Biochemist: Our target is the DUF5615 domain-containing protein from the TACK group. Its binding site poses a mixed chemical problem: strand backbone that needs hydrogen-bonding partners, greasy side chains on the neighbouring helices, and arginines and lysines around them. A 63-residue minibinder has to satisfy all three. Here are the sequences.

Target: MKTRSFLYATSWLEHFRRIPPRRKNNYLRKFSKRFPRISQYLEHVKISTNTDKLVGFIKTIHPAIIIVDDKLASLTQSTGTPIVLERNIRYRHHERLMLIADNLANYFRVLLRNNPRKFREELNRIEK
Starting binder: QKKKLKAKLFAAVKLKKGIIGEALLAIAPALFEEEVESSPAGERSFFRFLAEQLGESVEEEEQ

Modelled complex:
């Protein structure tokens, strides 16, 4: 069953901020290695620092629901699409998708800091 | 003299339609920040670096 396999493939994900600093590098290495297994369940992956492009992306793909951090609520509400705030998540598959987004954002943030050359390579490999 | 510049890096992921029967999108931020010289040159260096890596303009994050 597709839902159950998605939940299994994502069962090991953690919120990045809850990972002890001494474990973060090994965690991101594991995330990078295992991401192809997760990616098969995803239709789109986009990394951006431009809010206009993010809004345009949302309007192009027309999601039924957007799951967001509280800090992004006003930006995403402007699209007219229903939102679920992270603190209000009630479904495991919503939680897992949000964990994927959280881990991707932090993976690329760390790469941008530590290895900009690899940052570009990984964008090409992961974005779809 | 130094100042802290910030930019949010967003990751947006959409689940394949057939997994749940709904078109779900999740969006999460991570904050990239750096102390730079409080000068036009320091600020240009920060935003140029980000723009070069991302191929897009970068918005300064408000404190």
């Amino acid at each position: 069953m597709k839902t159950r396999s998605f939940l299994y493939a994502t069962s090991w994900l953690e919120h990045f901020r809850r990972i002890p600093p001494r474990r973060k590098n090994n965690y991101l290495r594991k995330f990078s290695k295992r991401f192809p297994r997760i990616s098969q369940y995803l239709e789109h992956v986009k990394i951006s620092t431009n809010t206009d492009k993010l809004v345009g992306f949302i309007k192009t793909i027309h999601p039924a629901i957007i799951i967001v951090d509280d800090k992004l609520a006003s930006l995403t509400q402007s699209t007219g699409t229903p939102i679920v705030l992270e603190r209000n998540i009630r479904y495991r598959h919503h939680e897992r998708l949000m964990l994927i987004a959280d881990n991707l954002a932090n993976y690329f943030r760390v790469l941008l800091r530590n290895n900009p050359r690899k940052f570009r390579e990984e964008l090409n490999r992961i974005e779809k | 003299q130094k100042k802290k510049l910030k930019a949010k890096l967003f990751a947006a992921v959409k689940l394949k339609k057939g997994i749940i029967g709904e078109a779900l999108l999740a969006i999460a931020p991570a904050l990239f920040e750096e102390e730079v010289e409080s000068s036009p040159a320091g600020e240009r260096s920060f935003f140029r670096f980000l723009a070069e890596q991302l191929g897009e303009s970068v918005e300064e994050e408000e404190q």

Structural biologist: In the modelled complex, the binder's first strand pairs with target residues Glu43 to Ser48 and its second with Ile65 and Ile67. Nonpolar side chains cover target Leu54, Leu72, Leu97 and Leu112, while target Arg109 and Arg113 sit near the second strand. Everything here is computed: a structure prediction model's interface score, not a laboratory assay, decides each outcome.

Biochemist: Start with p.Ile27Tyr. Binder Ile27, on the second strand, packs against target Leu54, Ile58, Ile66, Val68 and Leu72, and its backbone pairs with Ile67. Is this mutant predicted to strengthen or weaken binding?

Structural biologist: Predicted to weaken it. Tyr27 keeps those contacts, reaches Leu75 and Thr76, and hydrogen-bonds to Thr76 and the backbone of Leu72. Perhaps a bulkier, polar-tipped ring costs more in this greasy pocket than those bonds return. The starting design remains the reference.

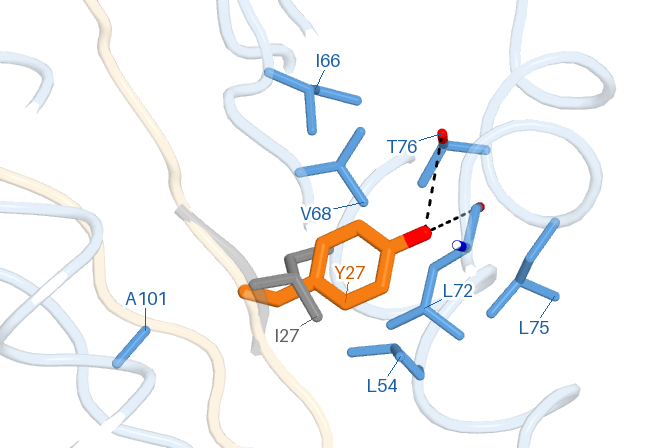
Close-up of p.Ile27Tyr, old side chain gray and new one orange, with target residues including Leu54, Leu72 and Thr76 in blue. These views use one predicted model apiece and draw its polar contacts as dashes; the text follows the consensus of the predictions, so the two can differ.

Biochemist: Suppose p.Ala23Pro + p.Leu24Tyr + p.Gly55Ser were present. Ala23 packs on target Pro63 and backbone-bonds to Ala64 and Ile65; Leu24 packs on Ile65, Ile67, His94 and Leu97; Gly55 only grazes Lys53 and Arg120. Would this become a poorer binder?

Structural biologist: No, the prediction is about as good as before. Pro23 keeps the Ala64 bond but loses the one to Ile65. Tyr24 still covers Ile65 and His94, and Ser55 adds little. Tyrosine's large ring may make up for the lost leucine contacts, though the trio can't be separated. The reference stands.

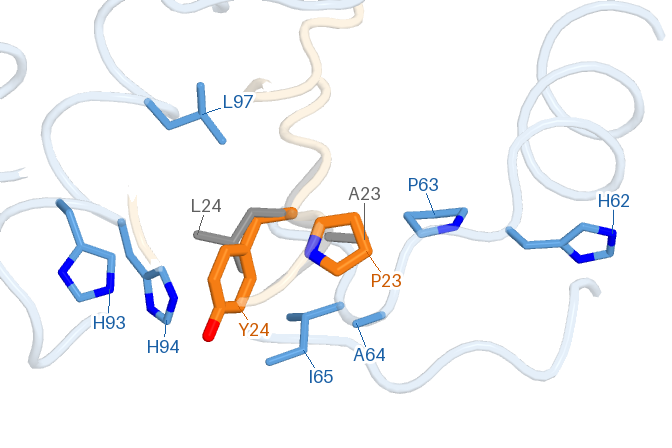
Close-up of p.Ala23Pro and p.Leu24Tyr, with target residues including Pro63, Ala64, Ile65 and His94.

Biochemist: Next, p.Ala11Gly. First-strand Ala11 packs on target Ala101, Leu104 and Ala105. What is the expected affinity change?

Structural biologist: None to speak of, by prediction. Gly11 merely brushes Lys46, Ile47, Ala101 and Ala105. Alanine's methyl is small, so there was probably little to lose. The reference is unchanged.

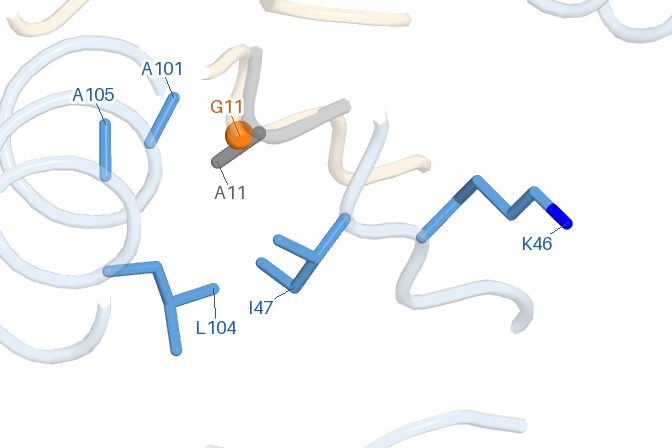
Close-up of p.Ala11Gly, with target residues Lys46, Ile47, Ala101, Leu104 and Ala105.

Biochemist: Back to position 27, now with p.Ile27Val, a trim of the isoleucine that fills the Leu54 and Leu72 pocket. Characterise its effect on binding.

Structural biologist: Neutral: predicted binding is unaltered. Val27 keeps Leu54, Leu72 and the backbone bond to Ile67, but gives up Ile58, Ile66 and Val68. It is still nonpolar, which may be what counts. The reference keeps Ile27.

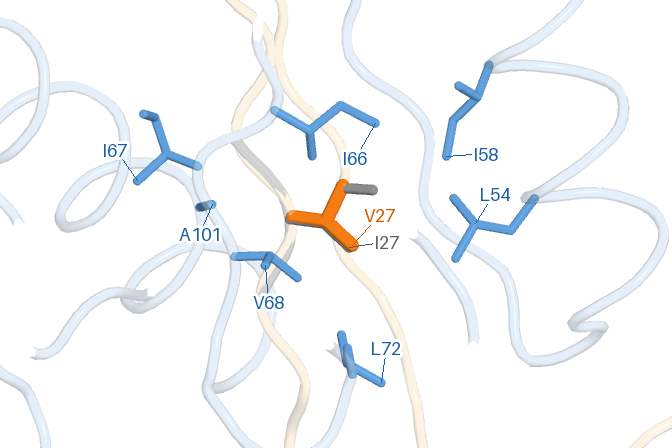
Close-up of p.Ile27Val, with target residues including Leu54, Ile58, Ile67 and Leu72.

Biochemist: Then p.Gly55Tyr, in the loop after the helix, where glycine hardly meets Lys53 and Arg120. How should this mutant be ranked against the reference?

Structural biologist: Level with it, by prediction. Tyr55 packs on Arg120 and hydrogen-bonds to it, yet Ile20 loses Thr3 and Leu50 loses Leu112. Those small losses may offset the gain. The mutation isn't carried forward.

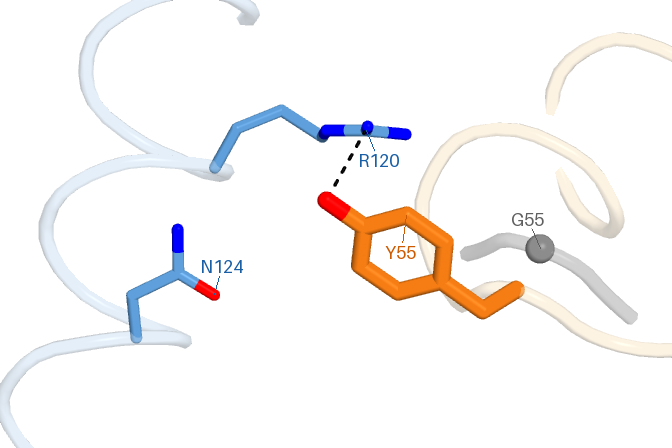
Close-up of p.Gly55Tyr, with target residues Arg120 and Asn124.

Biochemist: Consider p.Lys8Met + p.Leu24Val + p.Phe49Tyr. Lys8 skims Ser48, Thr49, Lys71 and Leu72; Leu24 covers Ile65, Ile67, His94 and Leu97; helical Phe49 packs on Leu112 and Pro116. Is binding predicted to strengthen or weaken?

Structural biologist: Neither; it stays about the same. Met8 still skims Ser48 and Thr49, Val24 loses only Ile65, and Tyr49 keeps Leu112 but not Pro116. Valine and tyrosine resemble what they replace, which may be why little shifts. The reference holds.

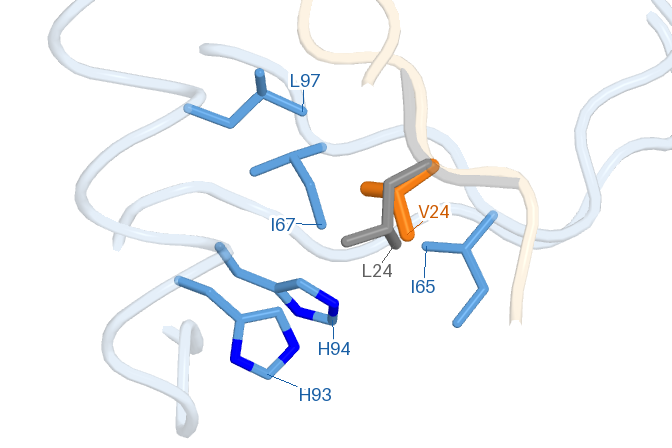
Close-up of p.Leu24Val, with target residues Ile65, Ile67, His93, His94 and Leu97.

Biochemist: Suppose p.Leu25Ala + p.Ala26Gly + p.Glu59Arg were present. Leu25 packs on Ile61 and Pro63 and backbone-pairs with Ile65 and Ile67; Ala26 packs on Leu97 and Met98; Glu59 hydrogen-bonds to Thr51. A poorer binder?

Structural biologist: No, one predicted to be about as good. Ala25 loses Ile61 but keeps Pro63 and both backbone bonds. Gly26 makes only light contact, and Arg59 just nears Asn50. The surviving strand pairing may compensate for the trimmed side chains. The reference stays put.

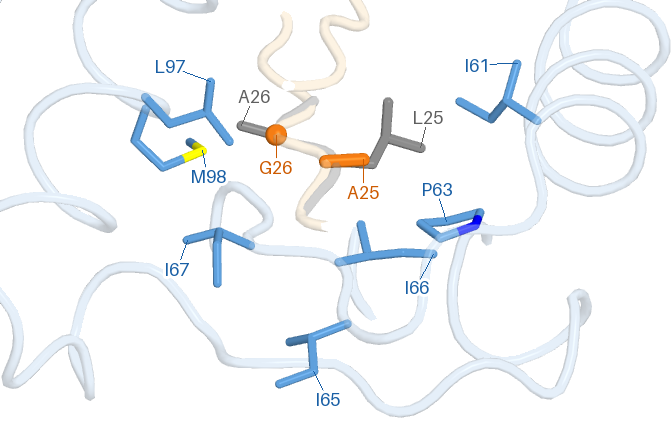
Close-up of p.Leu25Ala and p.Ala26Gly, with target residues including Ile61, Pro63, Leu97 and Met98.

Biochemist: Now p.Leu25Ser + p.Leu50Lys + p.Ser57Asn. Leu25 is as just described, Leu50 packs on Leu112, and Ser57 hydrogen-bonds to Asn50. What is the expected affinity change?

Structural biologist: A decrease, by prediction. Ser25 keeps Pro63 and the backbone pairing, while Lys50 and Asn57 hold no steady contact. Polar and charged groups replacing leucines are a plausible cause, but no single mutation can be blamed. All three are dropped.

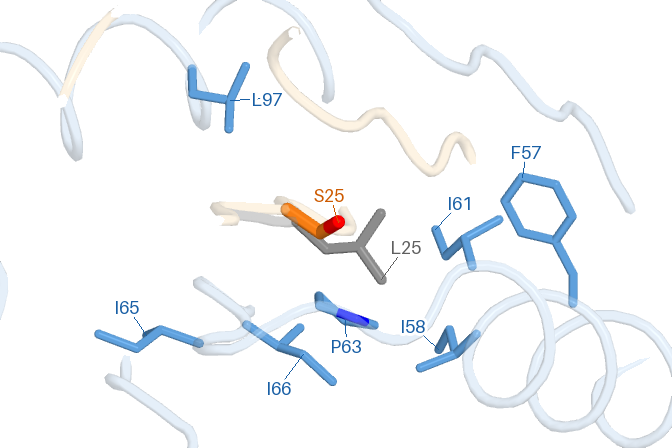
Close-up of p.Leu25Ser, with target residues including Ile61, Pro63, Ile65 and Leu97.

Biochemist: And p.Lys8Arg + p.Gly18Ala + p.Phe32Ala? Lys8 makes its slight contacts around Ser48, Gly18 grazes Lys2, and Phe32 packs on Arg109, Leu112 and Arg113. Characterise the effect.

Structural biologist: Strongly unfavourable: predicted binding suffers badly. The model no longer settles on a placement for the binder, so there are no new contacts to read. Losing the large Phe32 ring is one suspect, but the trio leaves the cause open. The reference is retained.

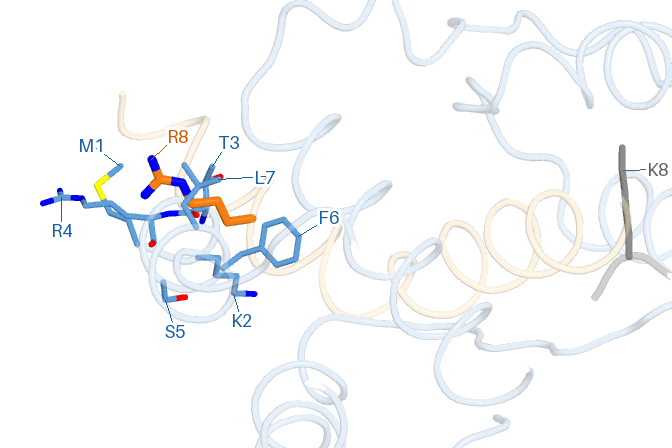
Close-up of p.Lys8Arg, laid onto the earlier design's pose, with target residues including Lys2, Thr3 and Phe6.

Biochemist: Take p.Lys17Phe, in the loop between the strands, where lysine just touches Glu43. Where does it rank?

Structural biologist: Level with the reference, by prediction. Phe17 also just touches Glu43. With so little contact either way, the side chain probably matters little to the target. Lys17 stays.

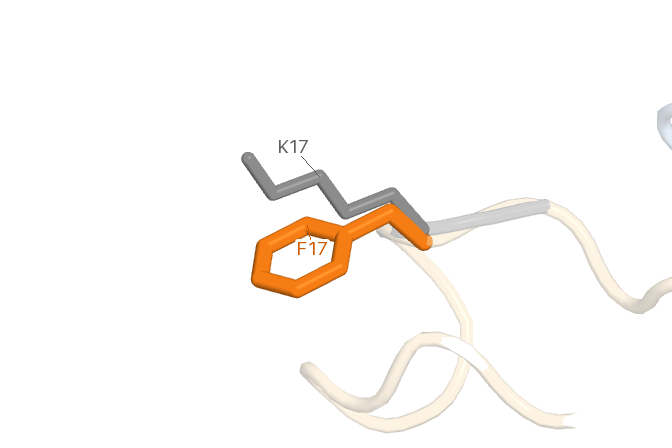
Close-up of p.Lys17Phe, with no target residue close enough to be drawn.

Biochemist: Its neighbour is p.Lys16Tyr. The Lys16 side chain hydrogen-bonds to the backbone of Gln40 and packs along Gln40 to Glu43, while its backbone pairs with Tyr41. Is the mutant predicted to strengthen or weaken binding?

Structural biologist: Neither; predicted binding is about the same. Tyr16 loses the bond to Gln40 but keeps the packing and the pairing, which may be enough. The reference keeps Lys16.

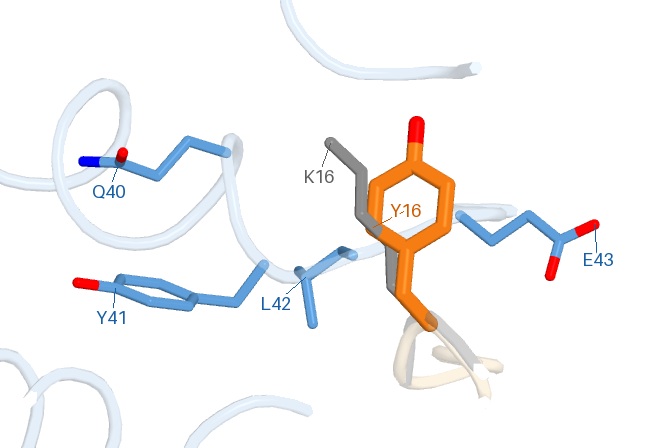
Close-up of p.Lys16Tyr, with target residues Gln40, Tyr41, Leu42 and Glu43.

Biochemist: Suppose p.Glu34Leu were present, at the end of the second strand. Glu34 forms a salt bridge with target Arg113. Would the binder become poorer?

Structural biologist: No, a better one, by prediction. Leu34 scarcely meets Arg113, and nothing new forms elsewhere, so the contacts don't explain the gain. The mutation is carried forward, and the reference now has Leu34.

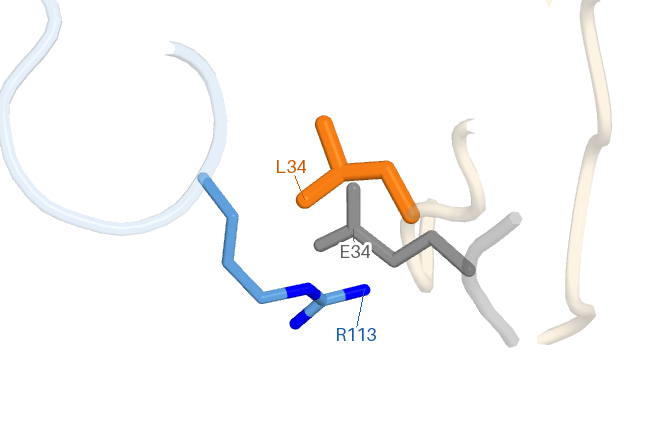
Close-up of p.Glu34Leu, with target residue Arg113.

Biochemist: On that background, p.Phe10Tyr + p.Lys14Phe + p.Ala23Met. Phe10 pairs with Ser48 and packs on Thr49, Thr51, Leu54 and Leu72. Lys14 pairs with Glu43 and His44, salt-bridges Glu43 and packs on His44 and Ile61. Ala23 packs on Pro63 and backbone-bonds to Ala64 and Ile65. What affinity change is expected?

Structural biologist: An increase, by prediction. Tyr10 loses only Thr49. Phe14 gives up the salt bridge, keeps its pairing and adds Phe57 and Pro63. Met23 reaches Glu43 and Ile61 but loses the Ile65 bond. More nonpolar surface around Ile61 and Pro63 may help, though the trio shares the credit. All three join Leu34 in the reference.

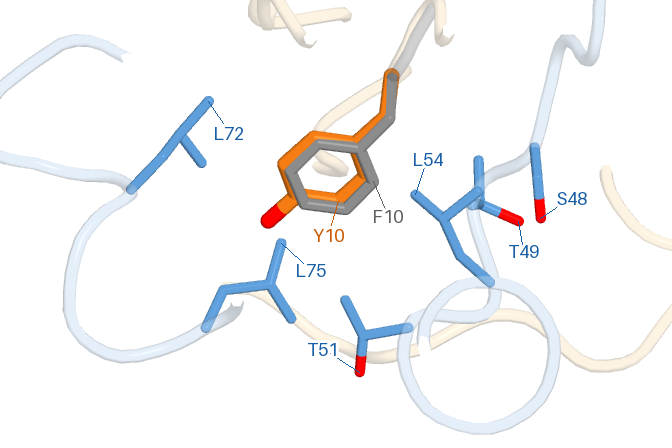
Close-up of p.Phe10Tyr, with target residues including Ser48, Thr51, Leu54 and Leu72.

Biochemist: Next, p.Gln53Met on the helix. Gln53 packs on Leu112, Phe119 and Arg120, and its backbone bonds to Arg120. Characterise the effect.

Structural biologist: Neutral: predicted binding is unaltered. Met53 keeps all of that and adds Pro116, while neighbouring Glu52 loses its own backbone bond to Arg120. The two are similar in length, so the swap may change little. Gln53 stays.

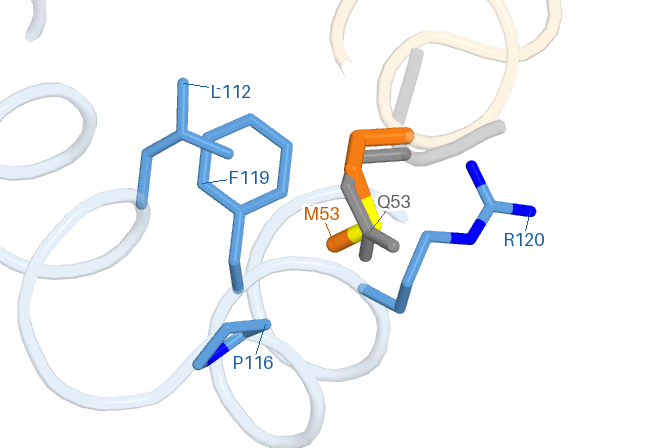
Close-up of p.Gln53Met, with target residues Leu112, Pro116, Phe119 and Arg120.

Biochemist: Then p.Phe14Lys, which returns one residue of that trio to lysine. Phe14 packs on His44, Phe57, Ile61 and Pro63. How does it rank?

Structural biologist: Below the reference, by prediction. Lys14 regains the salt bridge with Glu43 but loses Phe57 and Pro63. The aromatic ring's nonpolar contact seems worth more here than the charge pair. This isolates position 14: with Tyr10 and Met23 in place, Phe14 matters. It remains in the reference.

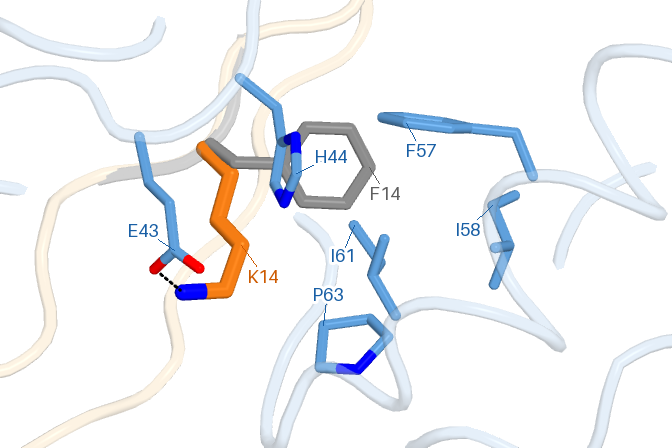
Close-up of p.Phe14Lys, with target residues including Glu43, Phe57, Ile61 and Pro63.

Biochemist: What about p.Ile19Glu? Loop residue Ile19 packs on Lys2, Phe6 and Tyr41, and its backbone bonds to Thr3. Stronger or weaker?

Structural biologist: Neither; predicted binding stays about the same. Glu19 only skims Met1 and Lys2, losing the rest. Its negative charge near Lys2 might soften the loss. Ile19 is kept.

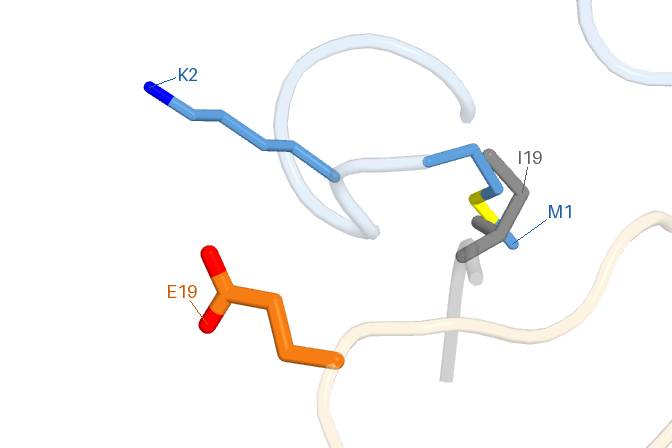
Close-up of p.Ile19Glu, the old binder laid onto the new pose, with target residues Met1 and Lys2.

Biochemist: So which design comes out on top?

Structural biologist: The reference as it stands, carrying p.Phe10Tyr + p.Lys14Phe + p.Ala23Met + p.Glu34Leu. It is predicted to bind better than the starting design, though whether it really binds is unknown.

Final binder: QKKKLKAKLYAAVFLKKGIIGEMLLAIAPALFELEVESSPAGERSFFRFLAEQLGESVEEEEQ

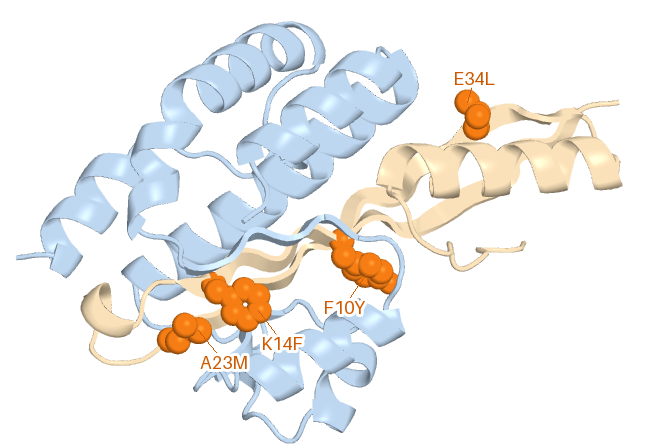
The whole final complex, target pale blue and binder pale orange, with side chains that differ from the start as orange spheres.

Biochemist: What does this target want from a binder, then?

Structural biologist: The predictions favor two strands whose backbones pair with the target's, through positions 10, 12, 14 and 16 on the first and 25 and 27 on the second. Position 14 has the clearest preference: an aromatic ring against Phe57, Ile61 and Pro63 rather than a lysine reaching for Glu43. Position 27 suits a compact aliphatic residue, isoleucine or valine, and not tyrosine. Tyr10 and Met23 arrived with Phe14, so their own worth is unproven.

Biochemist: And what should a designer avoid?

Structural biologist: Don't assume that every salt bridge pays: leucine at 34 is favored over the glutamate that paired with Arg113. Be wary of polar or charged replacements for Leu25 and Leu50, and of removing Phe32, though those warnings come from combined mutations. Positions 11, 16, 17, 19, 53 and 55 each accepted the single change tried, so they look like places with some freedom.